Scientist: The target is a GYD domain-containing protein from Chloroflexota: MTTYISFLSFTEQGIKTIKDLPARIAAGRQAFEGNGGKLLNYHLTLGSQDAVVVYEFPDDETAARMALAQAGIGNLRATAMRAFTEAEIPGILNGMP

The starting binder is a nanobody, numbered sequentially along its chain: QVQLQESGGGLVQAGGSLRLSCAASGTTFSDYIWGWYRQAPGKQREWVAGISTSGRTTYADFVKGRFTISRDNAKNTVFLQMNSLKPEDTAVYYCNRIDLFGGGSSTPWGKGTQVTVSS

Structure prediction before any mutation:
């Protein structure tokens, strides 16, 4: 499983229906699981972003496919990052020249 | 742009069945995850079921085993087969695209289809 972090900004339309957010998160969490992924954390945030999410997919190809499937929906903008867990850090450092 | 039309609701006795349909136009239907939601009077809209682009299905716990979501990409239609209906299932049912991150869809909700289950 590969970990990702996305920063989210809701569009004006996404804010207009914000009271639906619990239902939208529930739908999203189940859609992650239905596509071989997992939503690990969902945080509504104050500041430059509206939410931050941590999630998993089996690989980058699956994550990219799901990101492309999202592109036409239009109620938020997401900036995704491939993330390495704390447990993965030693292995990365061990490969340093 | 994207327009949604739900149908197939009606009045049914407890234990009965209904099949809901949602026709979508103005979209590349096959590219998206689709879901069913419901809203009872005075309550928040809640997610019921979802179907991925590959046809994988997910269900809310309160309907698991009783409802089946399906899709026909050739007809741009998502379906909800509702069996063993209970009075608690009484609500207006809506379809929409599912956003993984809880953004919801920019597509305006349709009018929905009323499901009424008598005891």

Where do they meet?

Colleague: The binder's CDR3 reaches a largely hydrophobic pocket between the target's helices and strands. Its framework and CDR2 lie along the target helix bearing Ala27, Gln30 and Gly34, and framework Arg45 forms a salt bridge with target Asp20. Every structure and binding outcome here is computed, not measured.

Scientist: The starting design is our incumbent, then, and the first candidate is p.Arg56Asn in CDR2. The arginine rests against target Gly34 and hydrogen-bonds to its backbone. What happens?

Colleague: Predicted binding is essentially unchanged, so the incumbent stays. Asparagine keeps the hydrogen bond, which suggests that arginine's length and charge add little here.

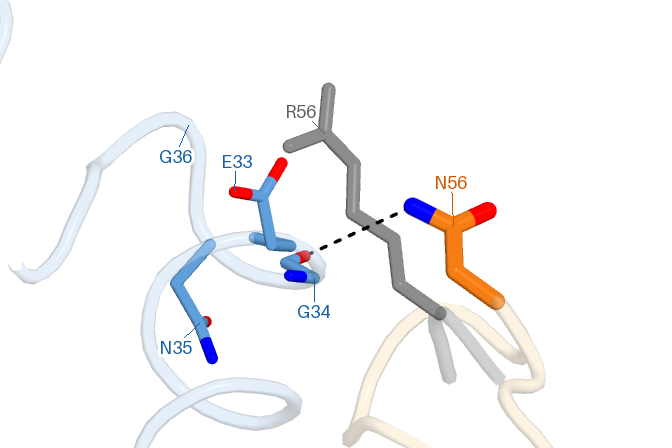
The p.Arg56Asn edit near target Glu33, Gly34 and Asn35, with the old side chain gray, the new one orange and target residues blue. Each close-up shows one of several predicted models, with close polar atoms joined by dashes; some don't hold up in repeat predictions, and the text doesn't count them.

Scientist: What about p.Gly103Ser in CDR3? The glycine's backbone hydrogen-bonds to target Arg24 and Asn75.

Colleague: It comes out about level in silico and is not kept. Serine gives up those bonds and touches target Phe10. With other contacts both gained and lost, it looks like an even trade.

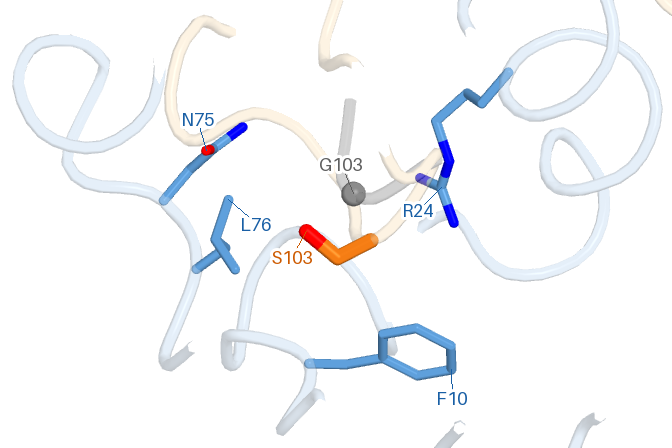
The p.Gly103Ser edit with target Phe10, Arg24, Asn75 and Leu76.

Scientist: And p.Gly103Val, replacing that same glycine?

Colleague: That is predicted to improve binding and becomes the incumbent. Valine nestles against target Leu8, Ser9, Phe10 and Arg77, and the backbones of binder residues 103 and 104 now hydrogen-bond to target Thr11. Binder Asp99 loses its bond to target Gln70. The branched, nonpolar side chain probably fills space that glycine and serine leave open, settling CDR3 against the target loop.

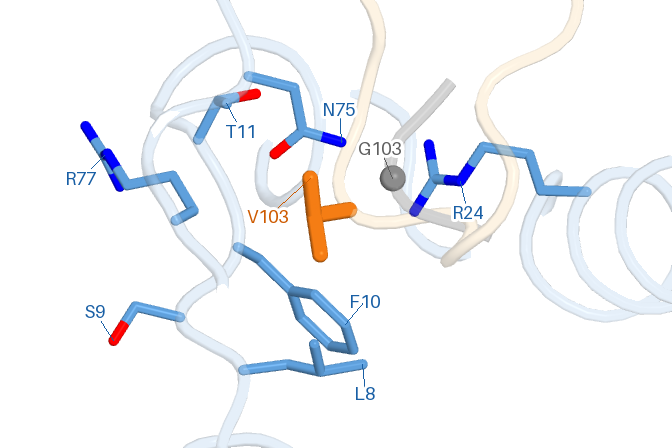
The p.Gly103Val edit among target Leu8, Ser9, Phe10, Thr11 and Arg77.

Scientist: Next is p.Leu100His in CDR3. The leucine touches target Ala31, Phe32, Met66 and Gln70, and its backbone hydrogen-bonds to Gln70.

Colleague: It underperforms badly in silico, with no reliable placement of the binder. The surroundings are mostly nonpolar, so a flat, polar ring is probably a poor substitute for leucine.

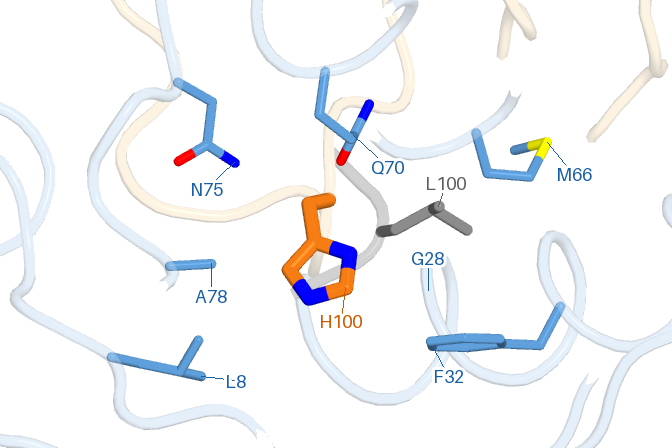
The p.Leu100His edit overlaid on the incumbent's pose, near target Phe32, Met66 and Gln70.

Scientist: How does p.Arg56Val/p.Gly102Tyr fare? Arg56 lies against target Gly34, while the backbone of Gly102, in CDR3, hydrogen-bonds to target Arg24.

Colleague: The pair is predicted to impair binding and is dropped. Its pose is too uncertain to read contacts from. Tyrosine may crowd a spot suited to glycine, but the valine could also be responsible.

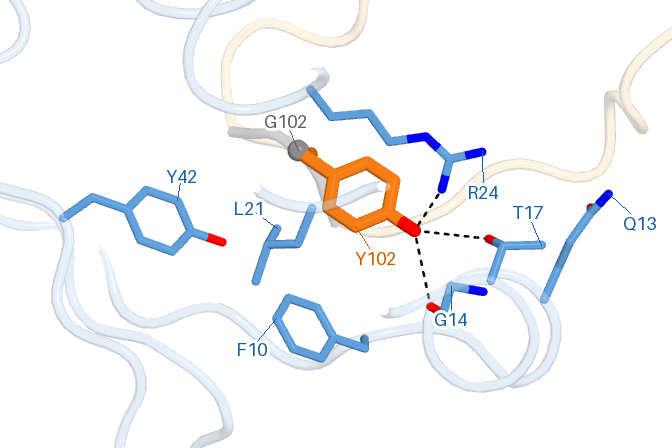
The p.Gly102Tyr edit near target Phe10, Leu21, Arg24 and Tyr42.

Scientist: Suppose the leucine beside target Phe32 and Met66 takes the edit p.Leu100Lys.

Colleague: Lysine is predicted to impair binding severely, and no trustworthy pose emerges. Burying a charge among nonpolar groups is costly. Together with histidine, this suggests that the position needs a hydrophobic side chain.

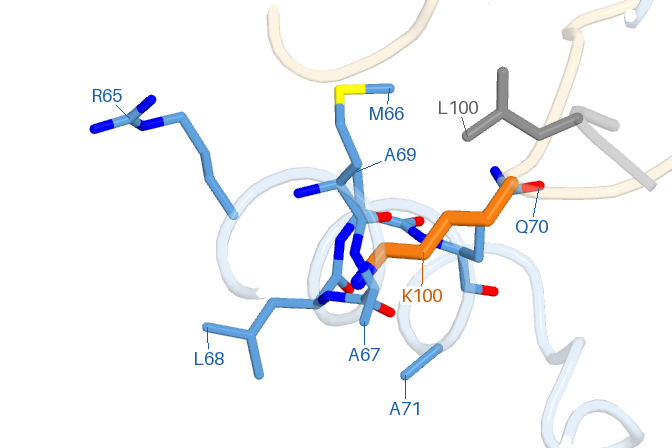
The p.Leu100Lys edit overlaid on the incumbent's pose, with target Met66, Ala67 and Gln70.

Scientist: Then comes p.Phe101Ile in CDR3. The ring sits among target Leu8, Phe32, Val53, Tyr55 and Ala78, with a backbone hydrogen bond to Tyr42.

Colleague: This candidate underperforms by a wide margin in silico, and its placement is doubtful. Hydrophobicity alone seems insufficient: isoleucine presumably lacks the reach and flat face to fill a pocket lined partly with aromatic rings.

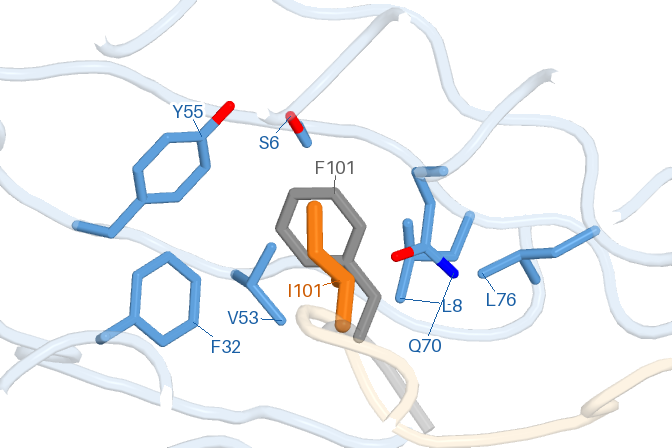
The p.Phe101Ile edit with target Leu8, Phe32, Val53 and Tyr55.

Scientist: What of p.Tyr32Asp/p.Thr58Gly? Tyr32 in CDR1 leans on target Ile73, and Thr58 in CDR2 on target Gln30.

Colleague: Together they outperform the incumbent in silico, so both are carried forward alongside Val103. Each new residue only grazes its old partner. The contacts don't explain the gain, and neither edit can be credited alone.

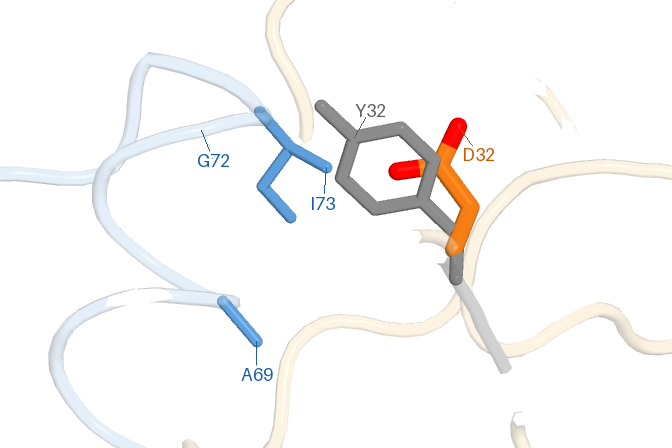
The p.Tyr32Asp edit near target Ala69, Gly72 and Ile73.

Scientist: Now p.Asp31Glu/p.Phe101Glu. Asp31 in CDR1 has no lasting contact with the target, whereas Phe101 occupies the hydrophobic pocket.

Colleague: The combination is predicted to impair binding greatly, leaving no dependable pose. Putting a carboxylate in that pocket is the likelier cause, though the edits are not separated.

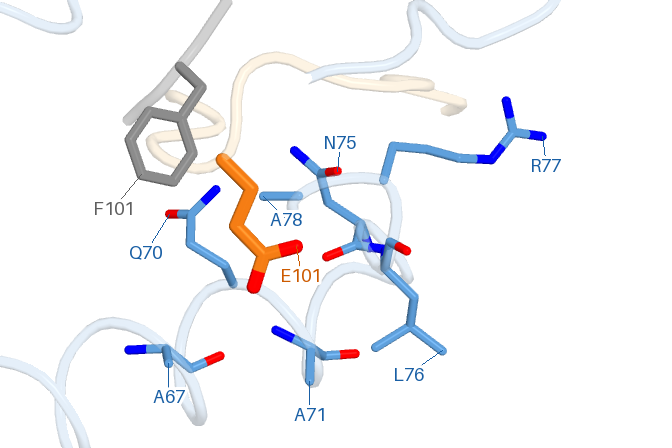
The p.Phe101Glu edit overlaid on the incumbent's pose, with target Gln70, Asn75, Leu76 and Ala78.

Scientist: And p.Ile98Val, where the CDR3 isoleucine meets target Ala27?

Colleague: Valine outperforms in silico and joins the incumbent. It still touches Ala27, while binder Arg56 gains a backbone hydrogen bond to target Gln30 and binder Val103 renews its contact with target Arg77. Removing a carbon may let the binder settle more comfortably against the helix.

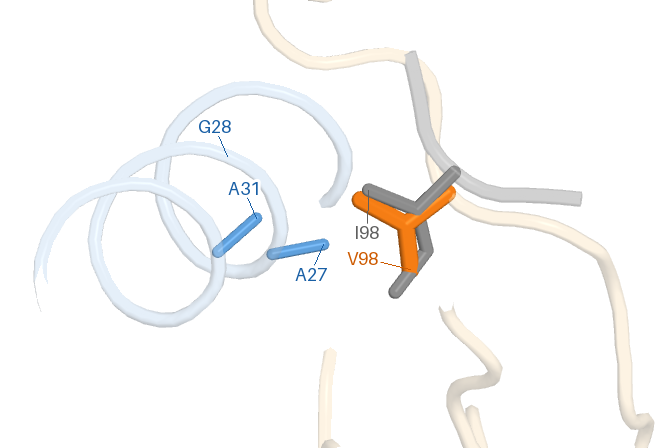
The p.Ile98Val edit beside target Ala27, Gly28 and Ala31.

Scientist: Consider p.Gly50Lys/p.Phe101Tyr. Gly50 in CDR2 just brushes target Gln30, and Phe101 has its pocket around target Leu8 and Val53.

Colleague: These are predicted to impair binding sharply. Lysine lies against Gln30, and tyrosine stays in the pocket but exchanges Val53 for target Gln70. Binder Ile33, Trp47 and Ser52 each lose a contact along the helix. Lysine may wedge the surfaces apart, the added hydroxyl may suit the pocket poorly, or both.

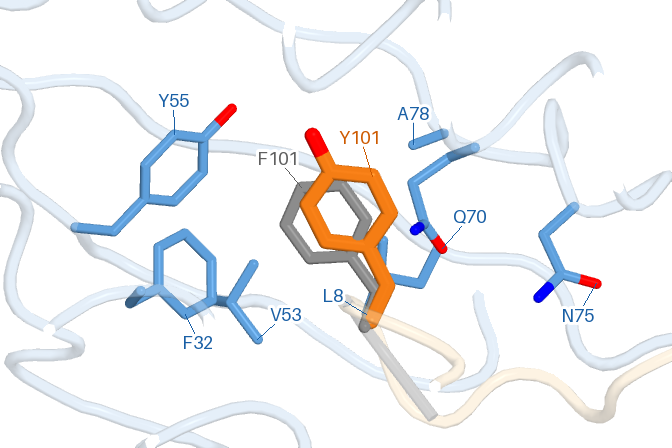
The p.Phe101Tyr edit with target Leu8, Phe32, Val53, Tyr55 and Gln70.

Scientist: What does p.Thr57His do? That CDR2 threonine hardly reaches target Gln30.

Colleague: It makes no appreciable difference in silico, and the incumbent stands. Histidine is equally peripheral, which probably explains the tolerance, although binder Arg56 loses its backbone bond to Gln30.

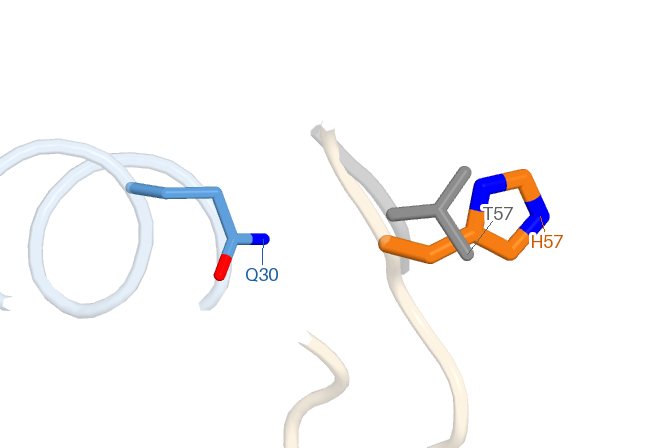
The p.Thr57His edit beside target Gln30.

Scientist: How about p.Phe101Thr, at the ring that contacts target Phe32 and Tyr55?

Colleague: Threonine heavily underperforms in silico, without a credible pose. Being small and polar, it would probably leave much of the pocket empty, in keeping with the isoleucine result.

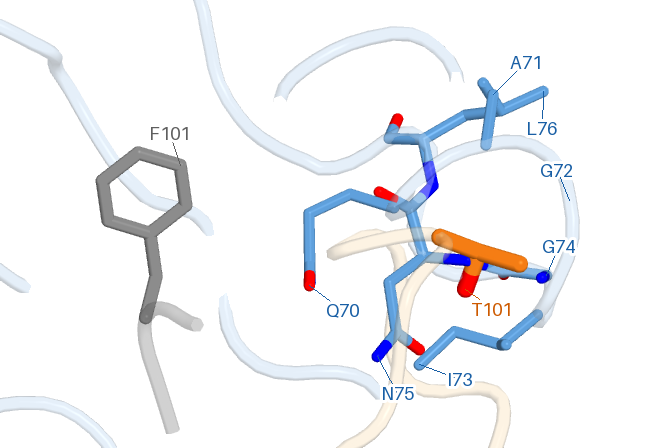
The p.Phe101Thr edit overlaid on the incumbent's pose, with target Gln70, Ile73, Asn75 and Leu76.

Scientist: Take p.Ile33Tyr/p.Val103His. Ile33 in CDR1 touches target Ala31. Val103 contacts target Leu8, Ser9, Phe10, Asn75 and Arg77, and bonds to Thr11 through its backbone.

Colleague: The candidate is predicted to impair binding substantially. Tyrosine adds contact with target Met66 and a hydrogen bond to target Asn35. Histidine keeps Leu8 and a backbone bond to Thr11 and reaches target Leu76, but loses valine's other partners. That lost fit may outweigh the additions, though the tyrosine's bulk could also be at fault.

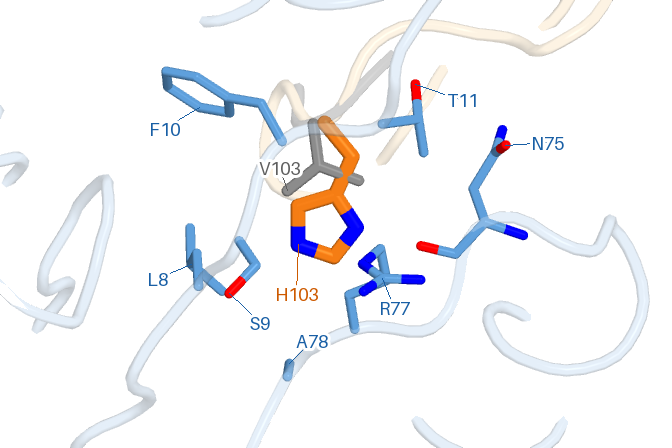
The p.Val103His edit with target Leu8, Ser9, Phe10, Thr11 and Arg77.

Scientist: What follows from p.Phe101Tyr/p.Gly102Leu? These replace the pocket ring and the glycine whose backbone bonds to target Arg24.

Colleague: In silico, the pair underperforms drastically. Tyrosine leaves the pocket for target Ala67 and Gln70, while leucine meets target Ile25, Gly28, Leu39 and Tyr42. Binder Val103 and Gly104 each lose a backbone bond to target Thr11. The loop appears to rearrange, perhaps to accommodate leucine, but neither edit is tested alone.

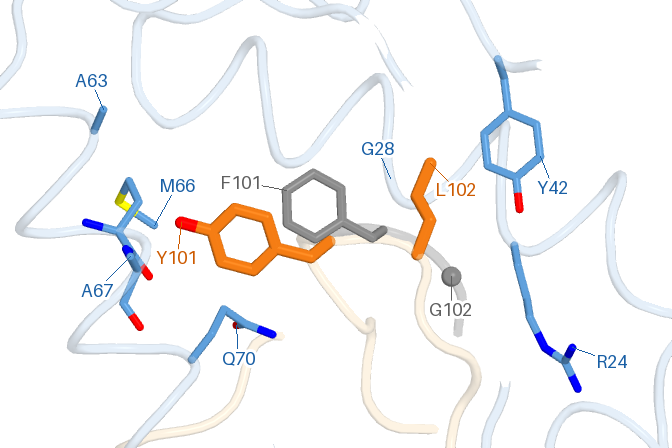
The p.Phe101Tyr/p.Gly102Leu edits with target Arg24, Gly28, Tyr42, Ala67 and Gln70.

Scientist: And p.Gly104Thr in CDR3? The glycine's backbone hydrogen-bonds to target Thr11.

Colleague: It is predicted to impair binding and is set aside. Threonine touches and hydrogen-bonds to Thr11, and binder Asp99 gains bonds to target Gln70 and Asn75, but binder Val103 loses target Arg77. Glycine's flexibility may help its neighbor sit properly, and the extra hydrogen bonds apparently do not compensate.

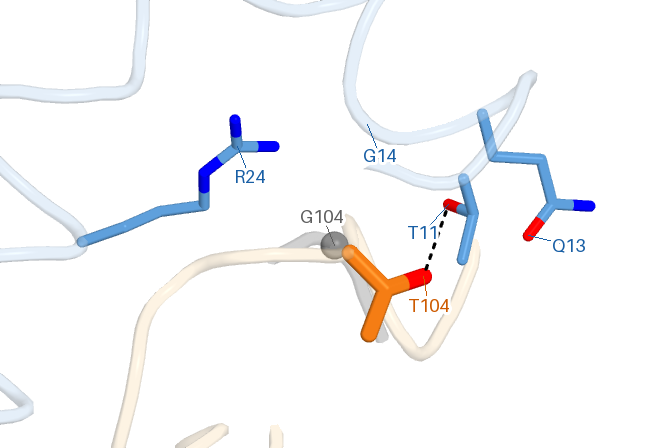
The p.Gly104Thr edit near target Thr11, Gln13, Gly14 and Arg24.

Scientist: Which design is best overall?

Colleague: The one carrying p.Tyr32Asp/p.Thr58Gly/p.Ile98Val/p.Gly103Val. It far outperforms the starting design in silico, although its predicted interface is only moderately confident.

Its sequence is: QVQLQESGGGLVQAGGSLRLSCAASGTTFSDDIWGWYRQAPGKQREWVAGISTSGRTGYADFVKGRFTISRDNAKNTVFLQMNSLKPEDTAVYYCNRVDLFGVGSSTPWGKGTQVTVSS

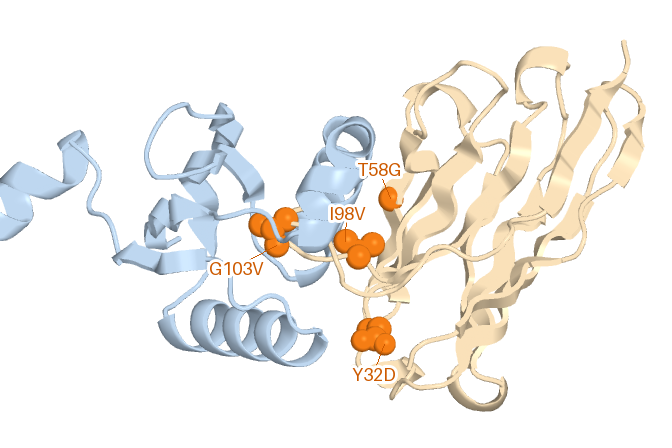
The whole final complex, with the target pale blue, the binder pale orange and side chains that differ from the start shown as orange spheres.

Scientist: So what does this target want from a binder?

Colleague: The predictions favor a hydrophobic CDR3 with a closely matched shape. Binder position 100 suits leucine, against target Ala31, Phe32, Phe57 and Met66. Position 101 suits phenylalanine, among target Leu8, Phe32, Val53, Tyr55 and Ala78. Valine is preferred at 103, beside the target's Ser9 to Thr11 loop, and at 98, against target Ala27. Glycines at 102 and 104 supply backbone bonds to target Arg24 and Thr11, though the case for 102 rests on paired edits.

Around that core, binder Tyr37 and Trp47 cover the helix and Arg45 pairs with target Asp20, all untested by edits. Binder positions 56 and 57 tolerate the polar replacements tried, and Asp32 with Gly58 is favored as a pair.

The predictions argue against polar or charged residues at 100, smaller or more polar replacements at 101, added bulk at 102 or 104, and trading a snug nonpolar fit for extra hydrogen bonds.